# Substitutions in a nanobody against an Acidiplasma zinc ribbon protein

The target was a ChsH2 rubredoxin-like zinc ribbon domain-containing protein from Acidiplasma, or one domain of it: MNEMEIYSIYKDYFANSMLPYIKCKNCDYSFYYPRNRCPQCGSDKIEIKKSSGTGEIYSYTVFNNSIWAIVSFPEGFRLYMNIDSAGEPDIGKKIKIKFIDGRPYGSC

The starting binder was a nanobody (VHH): QVQLQESGGGLVQAGGSLRLSCAASGSISGDYNLTWYRQAPGKQREWVATMIDGREIIYASSVEGRFTLSRDNAKNTVYLQMNSLKPEDTAVYYCNLWRGRVDYWGQGTQVTVSS

Structure prediction before any mutation:
């Protein structure tokens, strides 16, 4: 499986309002950004899985009136994402993934 | 195990420039990300700039247009070029190298901007 195929699978997940991630079957490392080999151990034995869709803010910033955060997920990965929130962000605040036009946002 | 060392801090007048370095002492492979934070006395740590998997660089609004991240892969070093410095940029600057649940932190480098 090449990276282009992983991106295609990710698009299918997004179309079904699911947040994907990758788990290495060799060393159990979890990561989000598509790669066809585990960045930790180099194994090609990877599996694309569905995230719970719930995480917490690890850090954030305000840029151009938007909130951008690094979000920590219980599956063991972090990702950078826009927070679509009516409330104020804070480190440690729980977020749920929501999709707007097929794109994932953190909602809190 | 990765160890991080920040350098390049110092005293500079407002309008001046500094270049911070974050050098990794261990092997870095795969999907490491790097975030610069800063913390002034009596304030919370502030997210300044991050490099995500070499694909995207994001800056806090307070520094955008003045600060630039870059990487020298041969040296396993990330740089923060800081131009047009202001007294409010005075802080201890920390680099954080992270992936998955793994975090490495440097000890920090002091930046002081006088008016």

The site combined target strands bearing Tyr29, Tyr58, Ile70, Arg78 and Tyr80 with loop residues such as Tyr33, Arg35 and Pro39. All structures and changes in binding described here were computed, not measured. Numbering is sequential along each chain and follows no antibody scheme. Each step altered the working design, meaning the best binder so far.

Step 1. Gly30Thr in CDR1 accompanied Trp98Phe in CDR3. The glycine had grazed target Arg35, while the tryptophan lay against target Ile70 and Arg78. Predicted affinity declined steeply from the starting design. No reliable pose emerged, so neither substitution could be singled out.

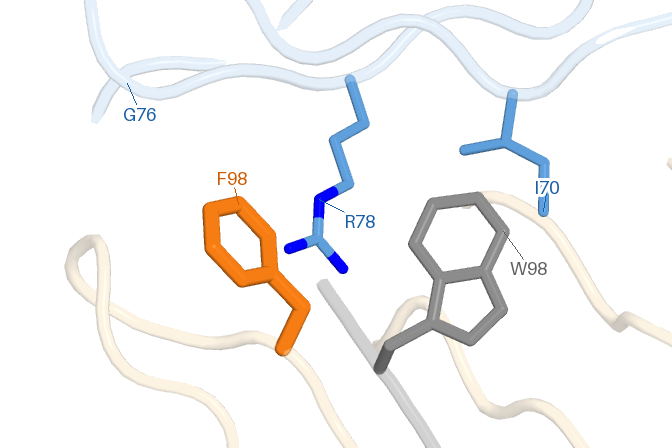
Trp98Phe near target Ile70 and Arg78, with the old side chain gray, the new one orange and target residues blue. These views use one predicted model apiece and draw its polar contacts as dashes; the text follows the consensus of the predictions, so the two can differ.

Step 2. Asn96Arg and Arg99Tyr both altered CDR3. The asparagine had brushed target Tyr58; the arginine had hydrogen-bonded to the backbone of target Pro39 and contacted neighboring Gln40. The pair was predicted to be strongly unfavorable. The binder could not be placed confidently, leaving the cause open.

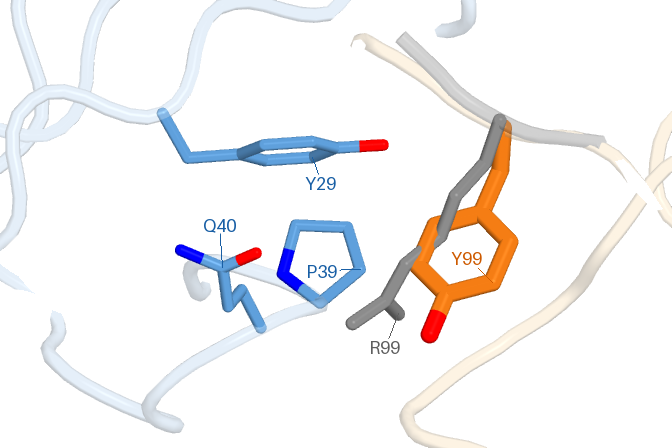
Arg99Tyr overlaid on the earlier pose, near target Tyr29, Pro39 and Gln40.

Step 3. Arg99Lys shortened that same arginine, while Asp103Thr replaced a CDR3 aspartate that hydrogen-bonded to target Tyr58 and formed a salt bridge with target Arg78. The variant was modelled as a severely compromised binder, without a dependable pose. Lysine preserves charge, making the lost carboxylate a suspect, though the pairing prevented attribution.

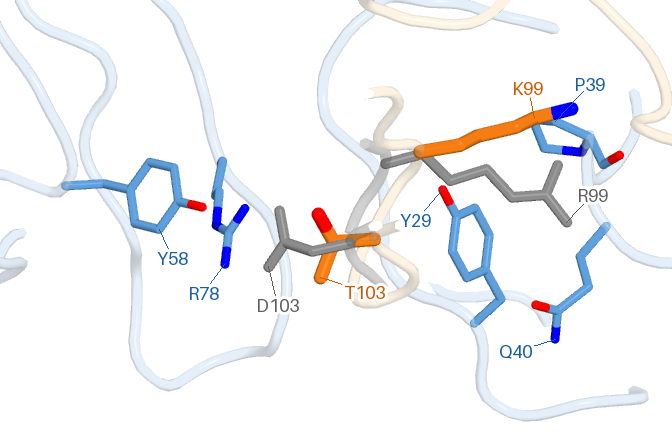
Arg99Lys and Asp103Thr on the earlier pose, near target Pro39, Tyr58 and Arg78.

Step 4. Ile58Phe enlarged a CDR2 residue resting against target Tyr80. The predicted interaction roughly matched that of the working design, which was retained. Phenylalanine met the same tyrosine, and despite added contacts elsewhere, the ring seemed merely tolerated.

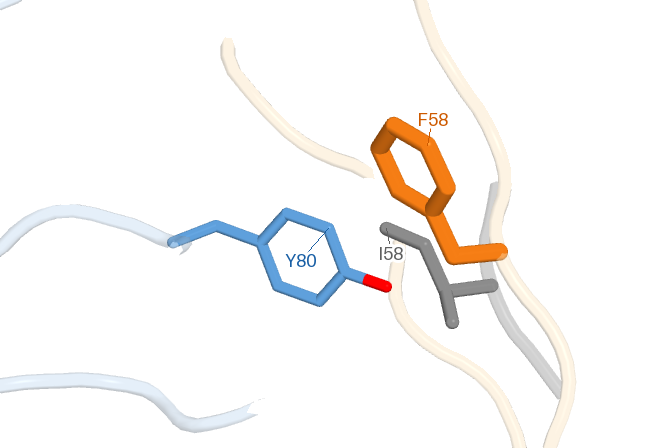
Ile58Phe beside target Tyr80.

Step 5. Asp103Gln put a neutral amide in place of the acid that engaged target Tyr58 and Arg78. Computed affinity fell below that of the working design. The binder adopted a different pose, with the glutamine hydrogen-bonding to target Thr61, suggesting that the aspartate had helped set its orientation.

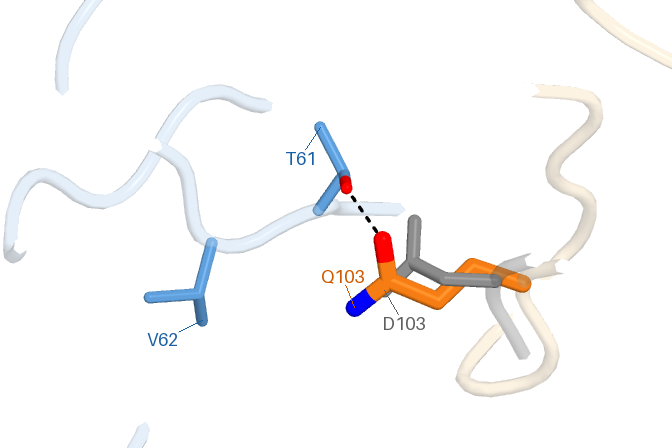
Asp103Gln near target Thr61 and Val62, with the old binder overlaid on the new pose.

Step 6. Arg99Phe and Arg101His replaced two CDR3 arginines, the first touching target Pro39 and Gln40, the second target Gly76. The prediction was favorable, and both entered the working design. Binder Phe99 only skimmed the surface, whereas His101 lay against target Pro74 and Gly76 and hydrogen-bonded to the proline's backbone. Binder Asp31 also gained a salt bridge with target Arg35. The compact histidine may have suited this stretch of backbone, but its contribution was not isolated.

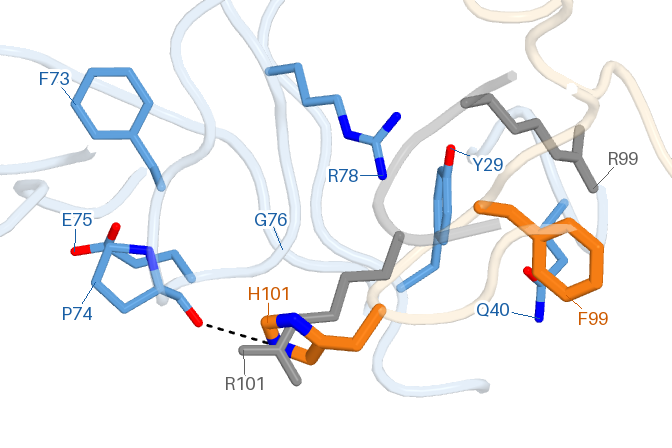
Arg99Phe and Arg101His near target Tyr29, Gln40, Pro74 and Gly76.

Step 7. Trp98Phe shrank the ring lying against target Arg78, and Phe99Arg reverted a residue that lightly touched target Tyr29 and Gln40. In the model, this variant behaved as a much poorer binder. It gave no trustworthy pose to explain the loss.

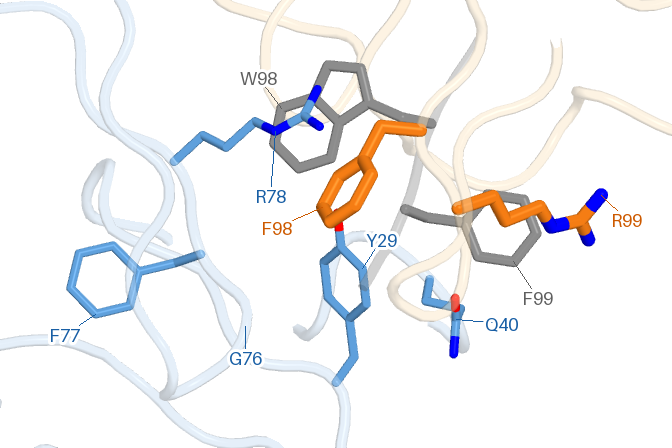
Trp98Phe and Phe99Arg near target Tyr29, Gln40 and Arg78.

Step 8. Trp98Phe alone changed the ring facing target Arg78. The predicted interaction was weaker than that of the working design. Phenylalanine kept the contact while hydrogen bonds rearranged elsewhere, so the broader indole may have supported this pose better. The loss was smaller than in step 7, implying that Phe99Arg had added to it there.

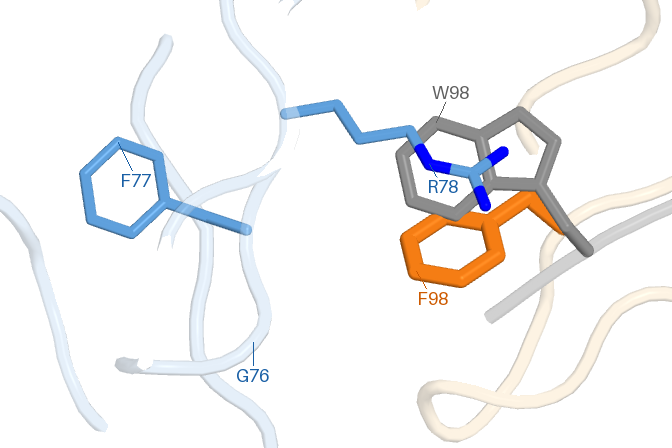
Trp98Phe beside target Gly76, Phe77 and Arg78.

Step 9. Arg55Val removed a CDR2 arginine that formed a salt bridge with target Glu3 and lay against the like-charged target Arg35. Expected affinity dropped sharply, and no convincing pose remained. Losing the arginine's reach and charge probably outweighed any relief from repulsion.

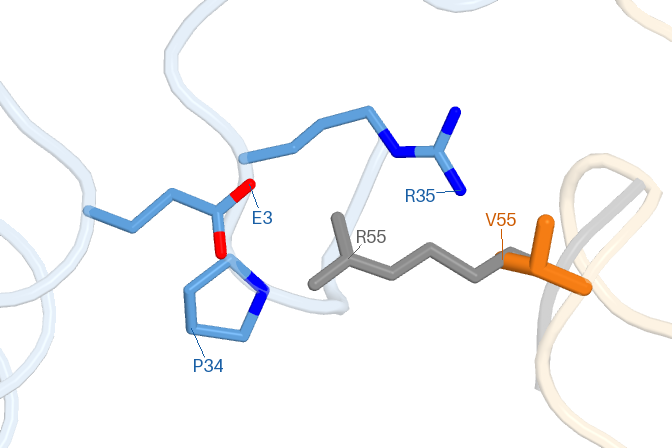
Arg55Val on the earlier pose, near target Glu3, Pro34 and Arg35.

Step 10. Ile58Val trimmed one carbon from the side chain touching target Tyr80. The computed effect was unfavorable. Valine still reached the tyrosine but perhaps covered less of it. Together with the tolerated phenylalanine, this suggested a minimum useful size.

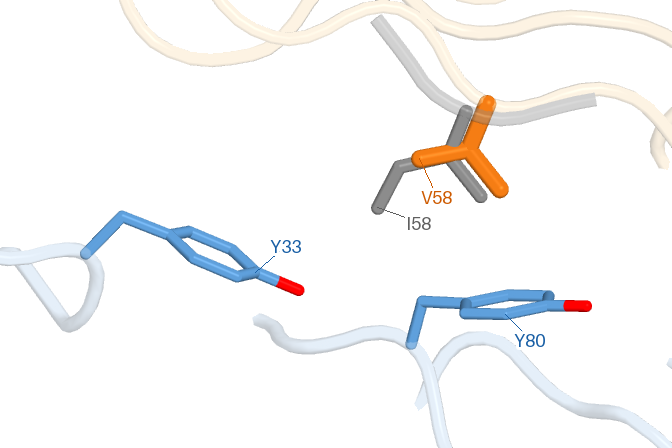
Ile58Val beside target Tyr33 and Tyr80.

Step 11. Gly30Asp added an acid where the CDR1 glycine now grazed target Pro39 and Gln40. The variant was predicted to be a compromised binder. The aspartate scarcely reached target Arg35, the pose shifted, and binder Asp31 lost its backbone hydrogen bond with target Pro39. The loop may have relied on glycine's flexibility.

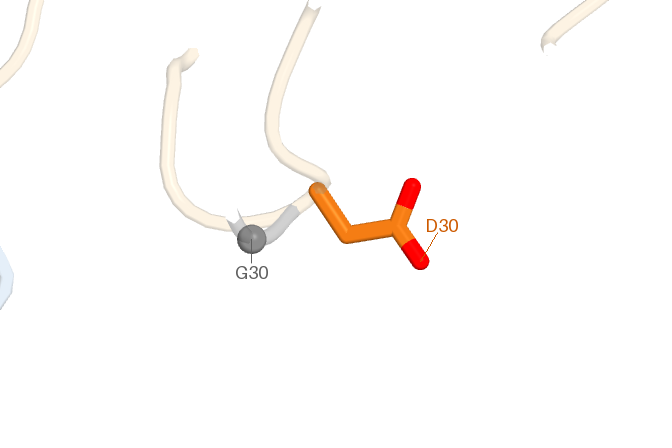
Gly30Asp, with the old binder overlaid on the new pose and no target residue close enough to draw.

Step 12. Asp103Tyr exchanged the partner of target Tyr58 and Arg78 for a bulky ring. The modelled interaction was far weaker than that of the working design, with no reliable pose. As with glutamine, the missing negative charge was a likely cause, possibly compounded by crowding.

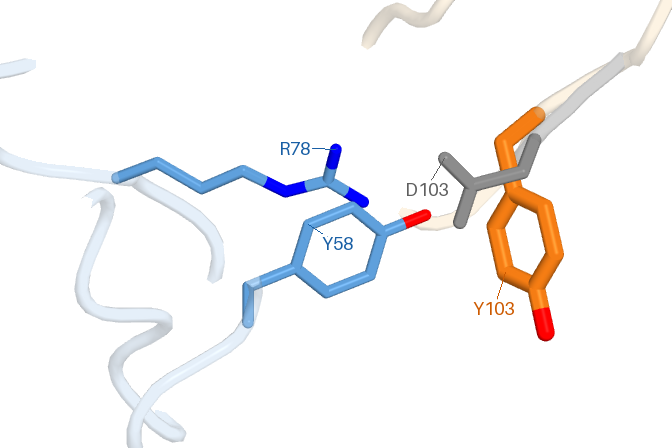
Asp103Tyr on the earlier pose, beside target Tyr58 and Arg78.

Step 13. Asp31Arg and Arg55Ile replaced residues that formed salt bridges with target Arg35 and Glu3, respectively. Predicted affinity declined. Binder Arg31 kept the backbone hydrogen bond with target Pro39 but brought positive charge near target Arg35, against which the isoleucine rested. Repulsion or either lost bridge could have contributed.

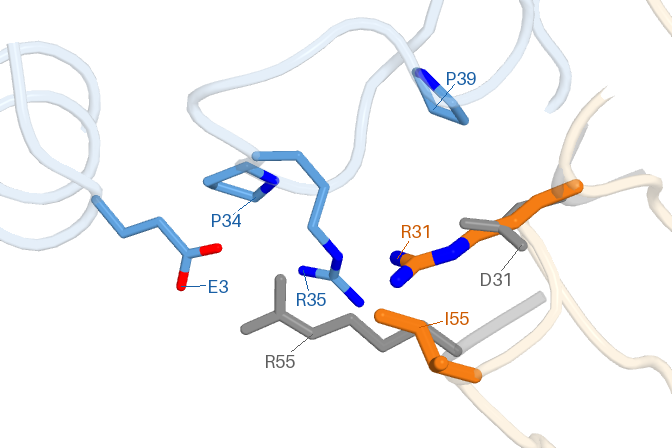
Asp31Arg and Arg55Ile near target Glu3, Arg35 and Pro39.

Step 14. Asn33Phe replaced a CDR1 asparagine that hydrogen-bonded to target Tyr29. The prediction was strongly favorable, and the substitution joined the working design. The ring nestled against target Tyr33, Ile70, Arg78 and Leu79. The pose shifted, and binder Asp31 traded its salt bridge for a hydrogen bond to target Tyr29. Burying this largely hydrophobic patch probably more than repaid the lost polar contacts.

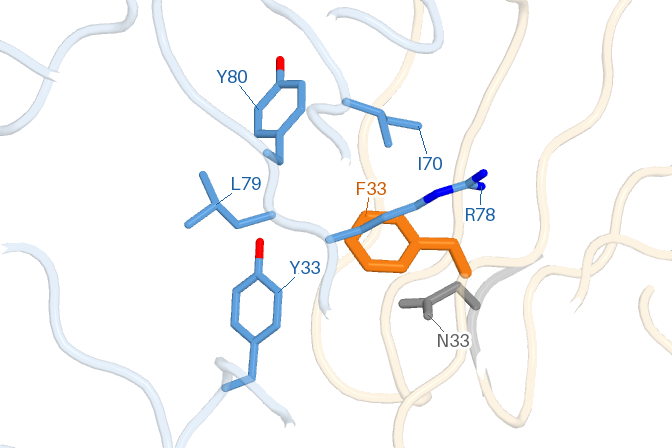
Asn33Phe near target Tyr33, Ile70, Arg78 and Leu79, with the old binder overlaid on the new pose.

Step 15. Phe33Ser removed that ring, while His101Arg replaced a histidine now hydrogen-bonded to the backbones of target Ser30 and Gly76. The variant was modelled as a poorer binder. In a shifted pose, the serine made no lasting contact and the arginine only brushed target Glu75 and Gly76. Either loss could have mattered.

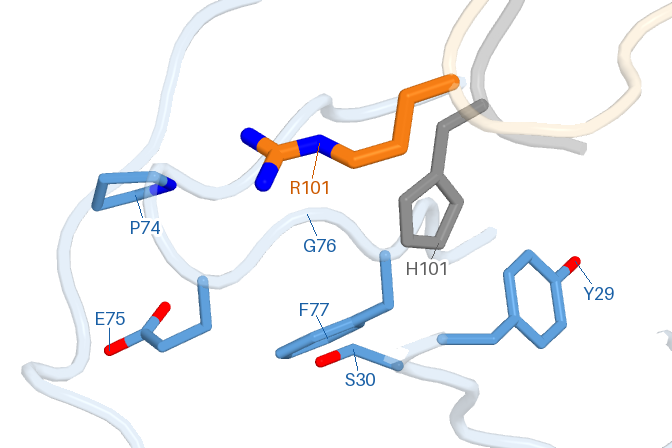
His101Arg near target Tyr29, Ser30, Glu75 and Gly76.

Step 16. Asp103Glu lengthened the acid engaging target Tyr58 and Arg78. The computed interaction was weaker than that of the working design. Glutamate kept both partners, but binder Arg55 lost its salt bridge with target Glu3. Local contacts did not explain the decline, although length apparently mattered as well as charge.

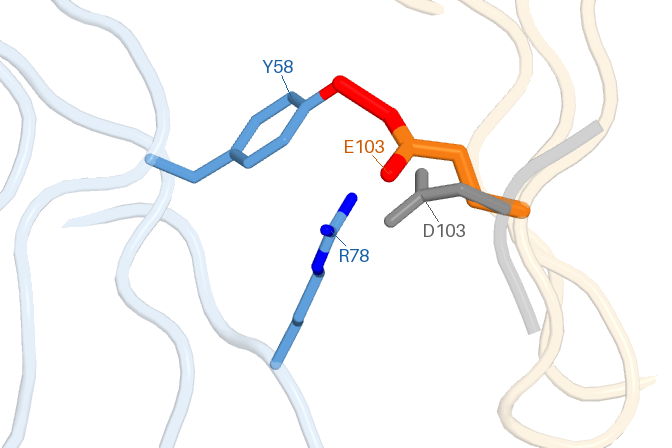
Asp103Glu beside target Tyr58 and Arg78.

Step 17. Phe99Arg replaced a ring that by now had no persistent target contact. Predicted affinity was essentially unchanged, and the phenylalanine stayed. Arginine found no steady partner either, suggesting that this position mattered little in the current pose.

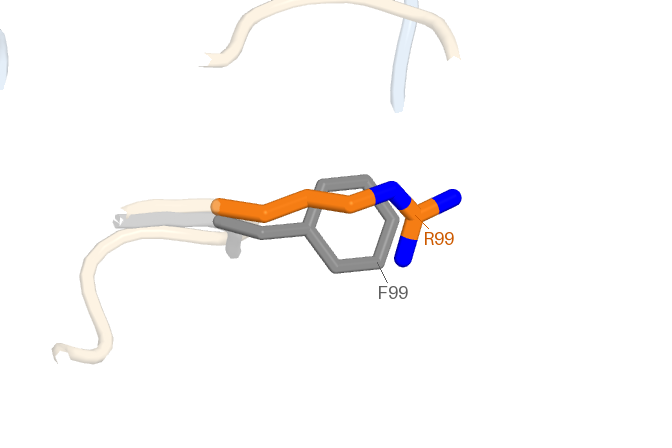
Phe99Arg, with no target residue close enough to draw.

Step 18. Ile52Arg put charge at a CDR2 position resting against target Tyr33 and Tyr80, and Asp103Phe removed the acid serving target Tyr58 and Arg78. The computed effect was highly unfavorable, and no credible pose emerged. Disrupted hydrophobic packing and the lost salt bridge were both plausible causes.

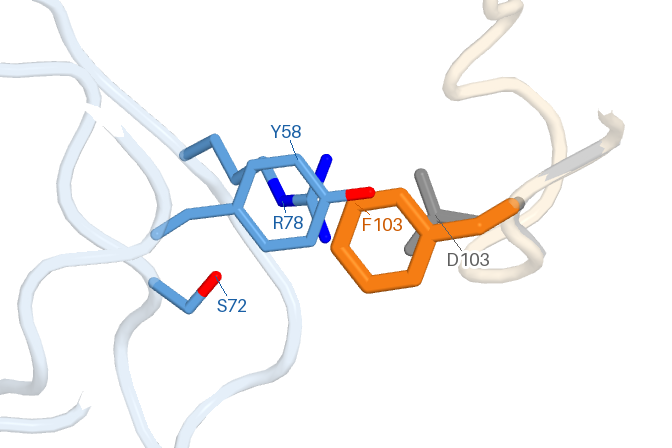
Asp103Phe on the earlier pose, near target Tyr58, Ser72 and Arg78.

Step 19. Trp98Phe returned, with the tryptophan now against target Phe77 and Arg78. The predicted interaction approximately matched that of the working design, which kept its tryptophan. Phenylalanine retained the contact with target Arg78. The contrast with step 8 suggested that binder Phe33 had reduced reliance on the larger ring.

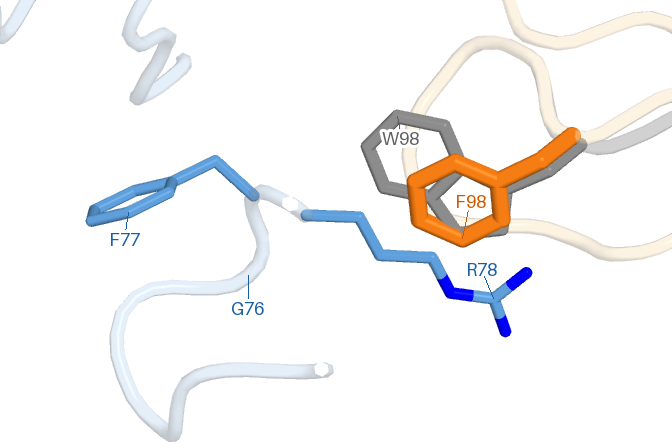
Trp98Phe near target Gly76, Phe77 and Arg78.

The best design overall carried Asn33Phe, Arg99Phe and Arg101His and was predicted to bind far better than the starting nanobody: QVQLQESGGGLVQAGGSLRLSCAASGSISGDYFLTWYRQAPGKQREWVATMIDGREIIYASSVEGRFTLSRDNAKNTVYLQMNSLKPEDTAVYYCNLWFGHVDYWGQGTQVTVSS

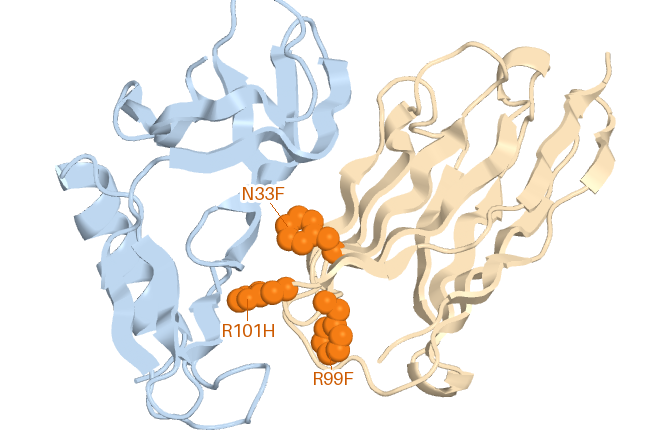
The final complex, with the target pale blue, the binder pale orange and the substituted side chains as orange spheres.

Against this target, the predictions favored phenylalanine at binder position 33, covering target Tyr33, Ile70, Arg78 and Leu79, and aspartate at binder position 103, engaging target Tyr58 and Arg78. They also favored a hydrophobic residue larger than valine at binder position 58, against target Tyr80, and arginine at binder position 55, within reach of target Glu3. Binder His101 bonded to the target backbone, Asp31 to target Tyr29, and binder Ile52 supplied hydrophobic packing, although none of these was varied alone. Once Phe33 was present, binder position 98 accepted tryptophan or phenylalanine, and position 99 phenylalanine or arginine.

The predictions argued against replacing binder Asp103, even with glutamate, against valine at binder position 55 or 58, and against aspartate in place of Gly30. Less certainly, since the evidence came from paired substitutions, they disfavored positive charge at binder positions 31 and 52.